Interviewer: The target is an HTH cro/C1-type domain-containing protein from Bacillales.

Target sequence: MKQEFHTQLRLLREERNMSLEDLSLKTRVGAGKLEQYEAGTEVPSVQTILKLSNALEVPASNLLDGLQVSS

Starting antibody Fv: VH: QVQLQQSGPRLVRPSQTLSLTCAISGDSVSGSVIFLSWIRQSPSRGLEWLGRTLLVDPPINKYAVSVESRITVNPDTSRNQFTLQLNSVTPEDTALYYCARLEVPLDPTGTRFYWGQGTLVTVSS VL: QSALTQPASVSGSPGQSITISCTGTSSDVGSSYDFHWYQQHPDKAPKVLLYEDSYRASGVSSRFSGSKSGNTASLTISGLQAEDQADYHCQSTSIPEADVFGGGTKLTVL

Designer: All structures and binding changes here are computed predictions, not measurements.

Interviewer: Numbering each chain sequentially, take heavy-chain F35->W/V104->L. Both original residues rest against target V46. Is this variant a weaker or stronger partner?

Designer: Much weaker, the prediction suggests. No reliable pose emerges, but both side chains grow, so crowding around target V46 is plausible. The starting design remains our template, the best so far.

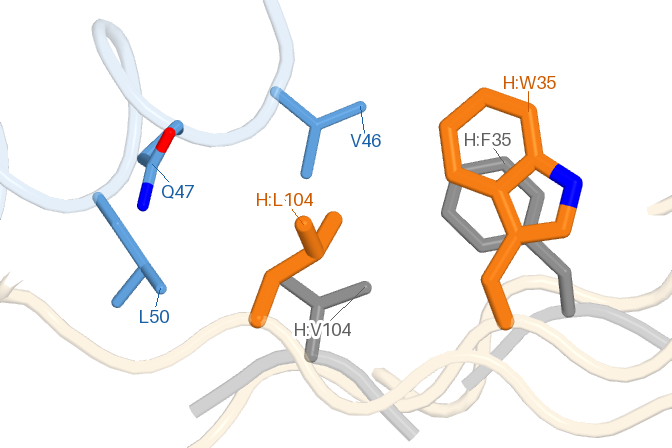
Heavy-chain F35->W/V104->L near target V46, Q47 and L50, with old side chains gray, new ones orange and target residues blue. These views use one predicted model apiece and draw its polar contacts as dashes; some don't hold up in repeat predictions, and the text doesn't count them.

Interviewer: I'm considering heavy-chain V33->I with light-chain I95->T. The valine touches target V46, L50 and L64, the isoleucine V46 and L67. Better or worse?

Designer: Far worse; predicted binding drops, and the placement is uncertain. Threonine may cover this hydrophobic patch poorly, or the extra carbon at heavy-chain 33 may not fit.

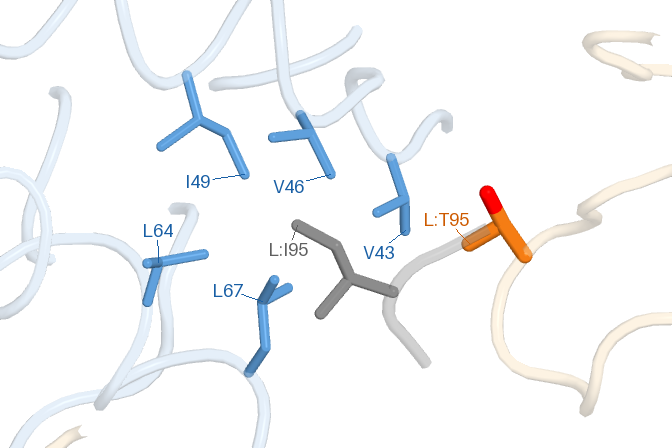
Light-chain I95->T, laid onto the template's pose, near target V46, L64 and L67.

Interviewer: In heavy-chain P58->E/L106->P, the original proline grazes target K2 and Q68, while the leucine lies against L50 and N54. What is the net effect?

Designer: A large predicted loss, without a dependable structure. Proline at 106 has less reach than leucine and could distort CDR-H3, though the glutamate may also contribute.

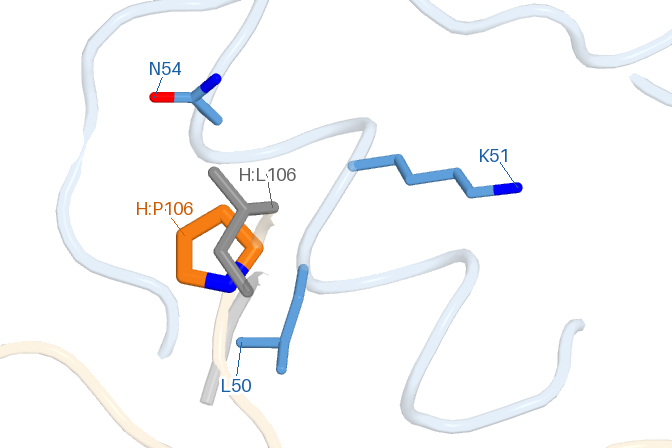
Heavy-chain L106->P beside target L50, K51 and N54.

Interviewer: Suppose heavy-chain I60->E/L106->D and light-chain I95->Y go in. The originals contact target Q68, L50 with N54, and V46 with L67, respectively. Is the complex more or less stable?

Designer: Much less stable, as modelled, and the new contacts are unclear. Two hydrophobic side chains become acids, which are costly to bury, and tyrosine may be too bulky.

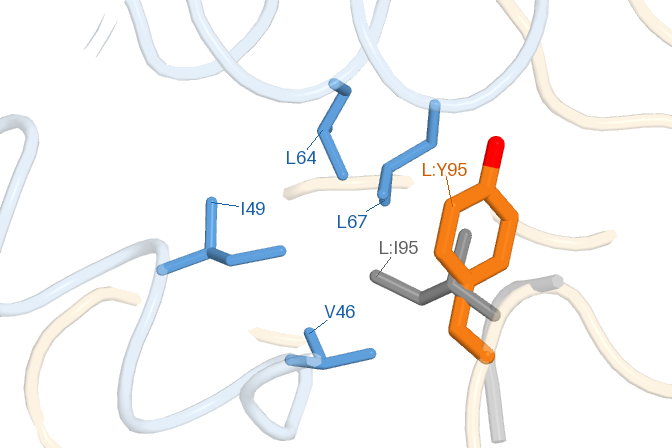
Light-chain I95->Y, laid onto the template's pose, near target V46, I49, L64 and L67.

Interviewer: Heavy-chain P105->L/P108->T replaces one proline that brushes target Q47 and L50 and another that sits against Q47. Would I welcome or regret ordering it?

Designer: Probably regret it; predicted binding gets far worse, with no convincing pose. Removing both prolines might loosen CDR-H3, but I can't apportion the blame.

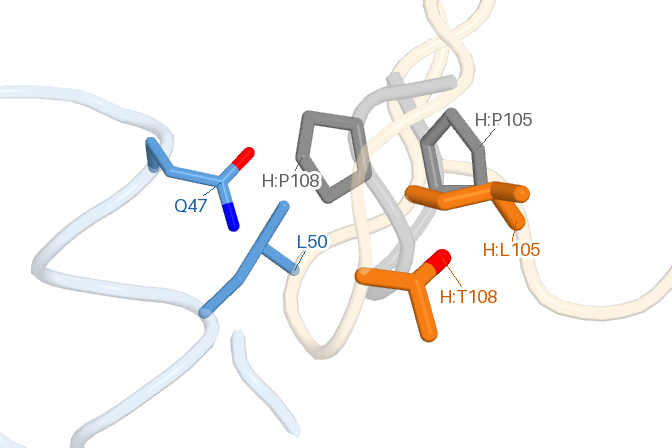
Heavy-chain P105->L/P108->T, laid onto the template's pose, near target Q47 and L50.

Interviewer: Consider heavy-chain V56->K with light-chain D34->E/P96->I. The valine contacts target S61 and L64, the aspartate hardly reaches S45, and the proline meets V43. My colleague wonders how binding compares. Your opinion?

Designer: It is predicted to bind far more strongly, and becomes the template. Heavy-chain K56 still touches target L64 and forms a salt bridge with D65. Light-chain E34, one carbon longer, packs against and hydrogen-bonds to target S45, while light-chain I96 spans V43 and L67. Heavy-chain V33 loses target L64. Longer reach plausibly helps at each mutated site, but their contributions aren't separable.

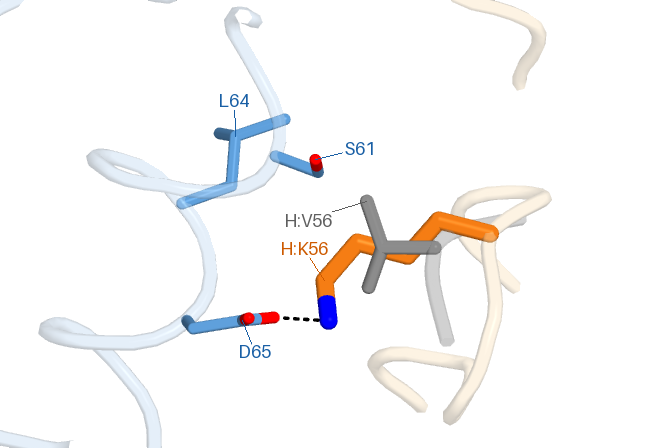
Heavy-chain V56->K beside target S61, L64 and D65.

Interviewer: Now heavy-chain K56->I with light-chain S32->G. The lysine engages target L64 and D65, and the serine hydrogen-bonds to E42. Weaker or stronger?

Designer: Weaker, by prediction, so the template stays. Isoleucine contacts target S61 and L64, and glycine makes a backbone hydrogen bond with V43. Heavy-chain V33 and light-chain I95 gain packing, but that apparently cannot replace the salt bridge and the serine's bond.

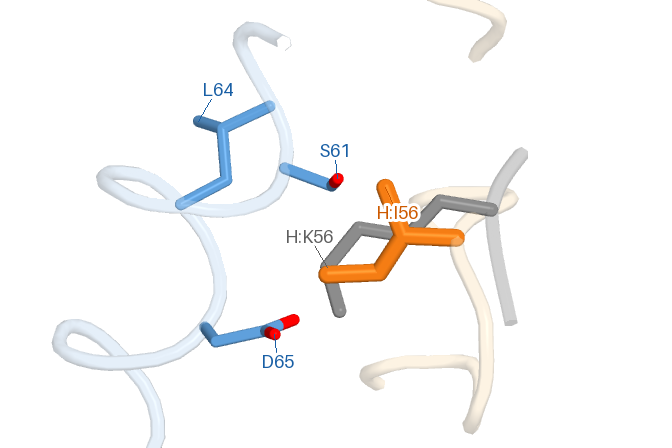
Heavy-chain K56->I beside target S61, L64 and D65.

Interviewer: With heavy-chain L102->R/P105->L, the original leucine has no consistent target contact, and the proline's backbone hydrogen-bonds to target Q47. What is the net effect?

Designer: A net gain in predicted binding, making this the template. Heavy-chain R102 only skims target V46, and L105 keeps the backbone bond. Light-chain I95 picks up target L64, but the contacts don't really explain the gain. Notice that P105->L fares badly alongside P108->T on the starting template: a losing combination doesn't condemn each mutation in it.

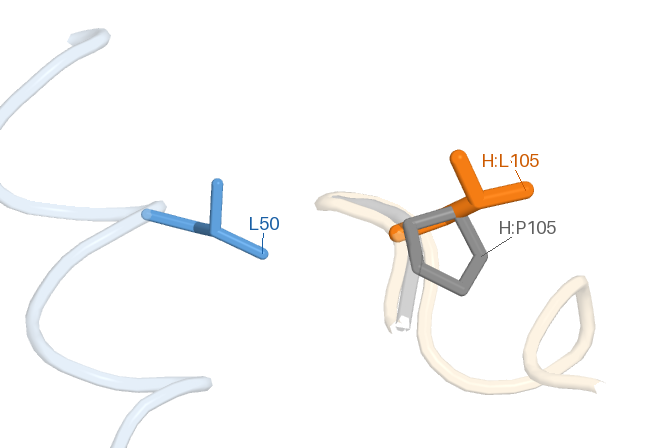
Heavy-chain P105->L beside target L50.

Interviewer: I'm weighing heavy-chain K56->V with light-chain S32->G. The lysine now bonds to target Q68 as well as engaging L64 and D65. The serine bonds to target E42 and the V43 backbone, and nestles against P44 and S45. Better or worse?

Designer: Far worse in the prediction. Valine contacts just target S61, and glycine keeps only the backbone-to-backbone bond with V43. Backbone bonds from heavy-chain L106 to target Q47 and light-chain G30 to target V43 also vanish, suggesting that the damage spreads beyond the mutated sites.

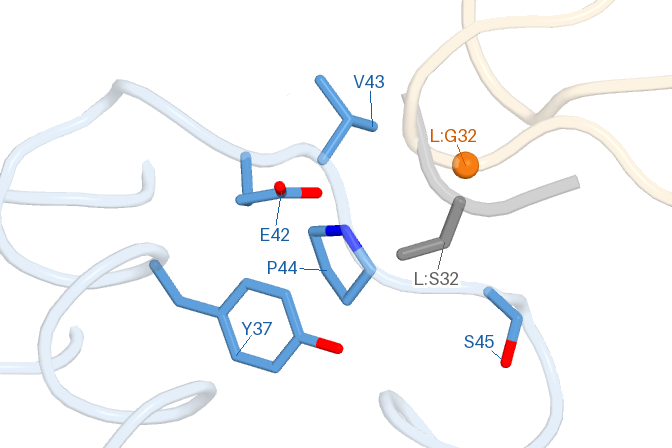
Light-chain S32->G beside target E42, V43, P44 and S45.

Interviewer: Heavy-chain K56->R/R102->Y with light-chain S32->G changes that same lysine and serine, plus the arginine skimming target V46. More or less stable?

Designer: Less stable, as computed. Heavy-chain R56 preserves the salt bridge to target D65 and hydrogen-bonds to S61 and Q68, but neither it nor heavy-chain L54 packs against L64. Tyrosine finds no steady contact, and glycine again keeps only its backbone bond. Retaining the charge may soften the loss, yet seems insufficient with these other changes.

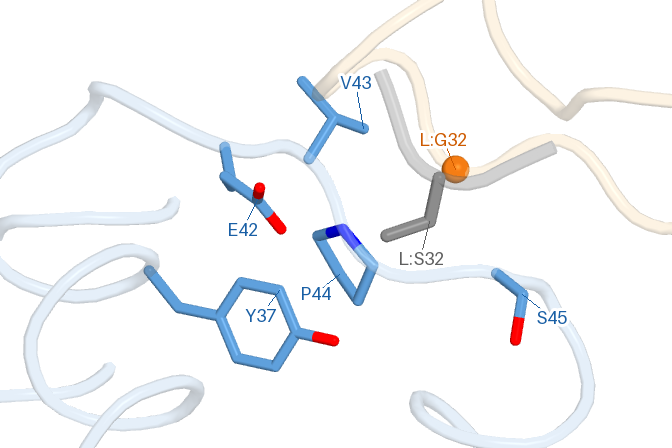
Light-chain S32->G among target Y37, E42, V43, P44 and S45.

Interviewer: Light-chain E34->D/I96->P restores two starting residues. The glutamate leans on target S45, the isoleucine on V43 and L67. Would I be glad or sorry to order it?

Designer: Probably sorry; expected binding gets worse. Aspartate scarcely reaches target S45, proline keeps V43 but misses L67, and light-chain S32 loses its bond to E42. Since heavy-chain K56 is still present, this light-chain pair appears to matter in its own right, likely through reach.

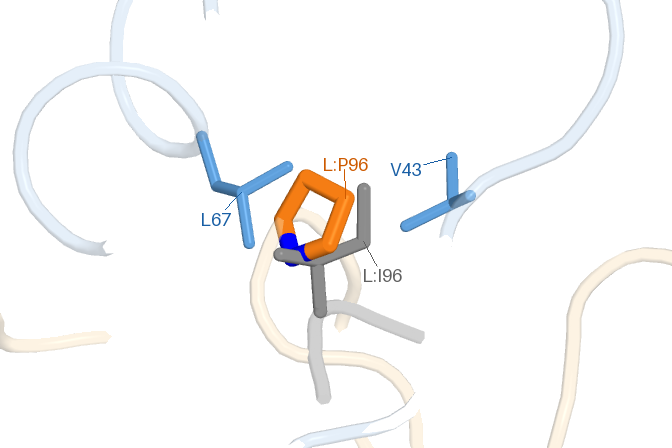
Light-chain I96->P beside target V43 and L67.

Interviewer: Take heavy-chain F35->L/K56->I/L105->G. The phenylalanine touches target V46, the lysine L64, D65 and Q68, and the leucine's backbone Q47. A colleague asks whether binding rises or falls. Your view?

Designer: It is predicted to fall steeply. Heavy-chain L35 hardly meets target V46, isoleucine retains only L64, and glycine keeps the Q47 bond. Light-chain G30 and S32 lose hydrogen bonds too, although S31 gains one. Thinner packing, the missing salt bridge and a floppier loop could all contribute.

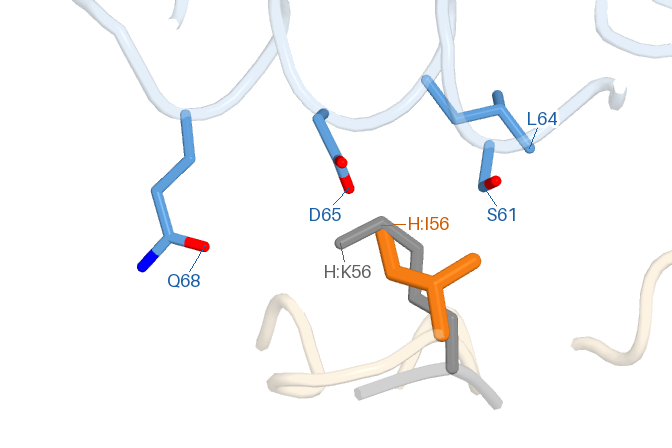
Heavy-chain K56->I beside target S61, L64, D65 and Q68.

Interviewer: In light-chain G30->S/E34->K/I96->P, the glycine bonds backbone to backbone with target V43, the glutamate contacts S45, and the isoleucine V43 and L67. A weaker or stronger partner?

Designer: Much weaker, it appears from the modelling. Serine loses the backbone bond and merely brushes target E42, while proline gives up L67. Light-chain S32 also loses target E42 and P44. Lysine still touches S45, so the contacts don't reveal what reversing the charge costs. I suspect a less well seated CDR-L1, compounded by lost packing.

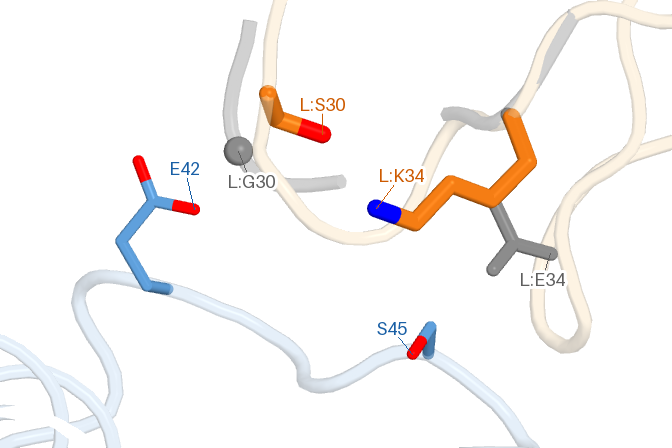
Light-chain G30->S/E34->K near target E42 and S45, with the template laid onto the variant's pose.

Interviewer: I'm deciding on heavy-chain P59->T with light-chain S31->N/E34->N. The proline's backbone bonds to target Q68, the serine grazes E42 and V43, and the glutamate meets S45. Better or worse?

Designer: Far worse for predicted binding, with no trustworthy arrangement to inspect. Asparagine at light-chain 34 may be too short, like aspartate, and losing the proline may relax CDR-H2.

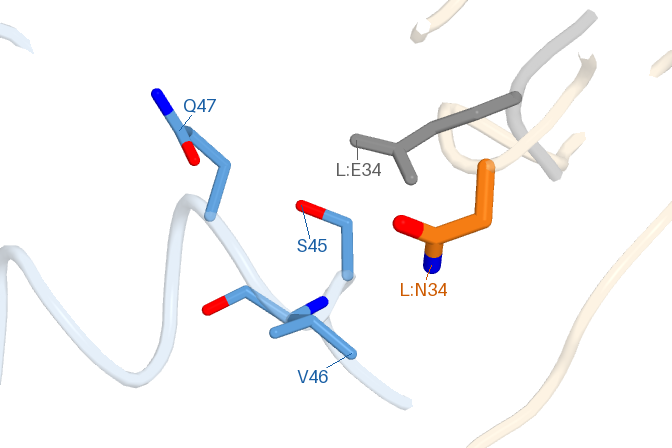
Light-chain E34->N near target S45, V46 and Q47.

Interviewer: What is the net effect of heavy-chain K56->L/L105->P with light-chain E97->G? The lysine engages target L64, D65 and Q68, the leucine's backbone bonds to Q47, and the glutamate has no lasting contact.

Designer: A large computed loss. Heavy-chain L56 keeps only target L64, proline preserves the Q47 bond, and glycine makes no steady contact. Nearby contacts shift, with gains at heavy-chain P58 and I60 and losses at L54, V104 and L106. The missing salt bridge is a likely contributor, as every variant removing it ranks lower, though always with other mutations.

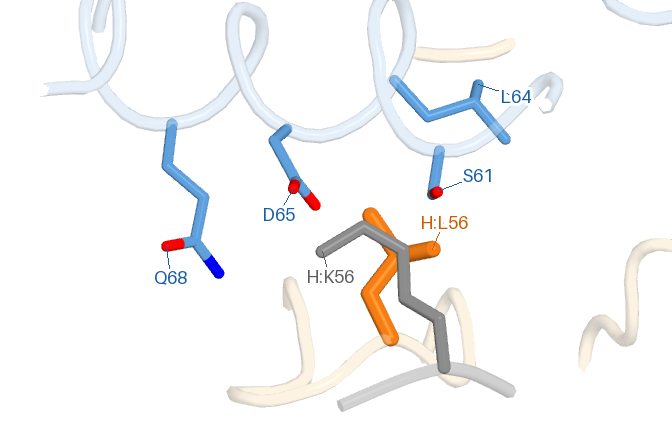
Heavy-chain K56->L beside target S61, L64, D65 and Q68.

Interviewer: Suppose heavy-chain F35->N and light-chain E52->K go in. The phenylalanine rests on target V46, and the glutamate lightly touches Q47. More or less stable?

Designer: Far less stable, by prediction, and the pose is unresolved. A small polar residue probably covers target V46 poorly, and the charge reversal may add its own penalty.

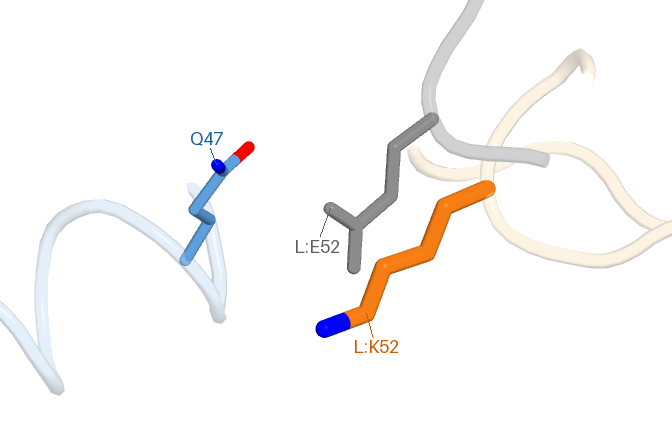
Light-chain E52->K near target Q47.

Interviewer: Which design comes out best overall?

Designer: The one carrying heavy-chain V56->K/L102->R/P105->L and light-chain D34->E/P96->I. It is predicted to bind far better than the start, with a confidently modelled interface.

Its sequence: VH: QVQLQQSGPRLVRPSQTLSLTCAISGDSVSGSVIFLSWIRQSPSRGLEWLGRTLLKDPPINKYAVSVESRITVNPDTSRNQFTLQLNSVTPEDTALYYCARREVLLDPTGTRFYWGQGTLVTVSS VL: QSALTQPASVSGSPGQSITISCTGTSSDVGSSYEFHWYQQHPDKAPKVLLYEDSYRASGVSSRFSGSKSGNTASLTISGLQAEDQADYHCQSTSIIEADVFGGGTKLTVL

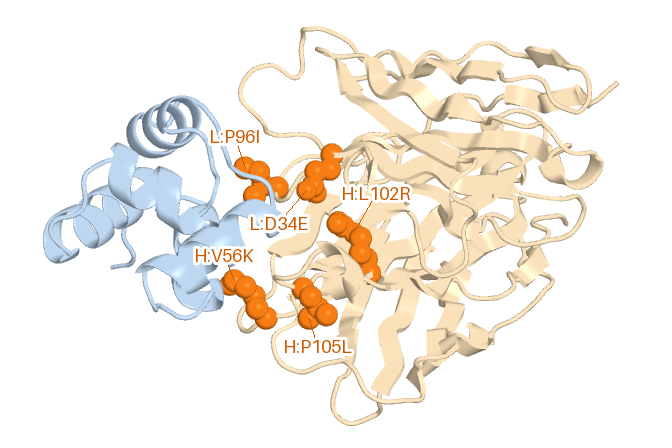
The whole final complex, with the target pale blue, the binder pale orange and side chains that differ from the start as orange spheres.

Interviewer: What does this target want from a binder?

Designer: The predictions favor closely fitted hydrophobic cover over target V43, V46, L50, L64 and L67. That comes from heavy-chain V33, F35, L54, V104 and L106, and light-chain I95 and I96.

Around it they favor polar partners with enough reach. Lysine at heavy-chain 56 lies along target L64 while pairing with D65 and Q68, and glutamate at light-chain 34 reaches S45. Small light-chain G30 and S32 hold the target's V43 backbone, with the serine also bonding to E42. Heavy-chain L105, L106 and P108 meet target Q47, while P59 and I60 meet Q68.

Because the mutations come in groups, the cautions apply to combinations. The predictions disfavor those that add bulk or polarity over the hydrophobic patch, replace heavy-chain K56 with a hydrophobic residue, remove the hydroxyl of light-chain S32, or shorten light-chain E34 and I96.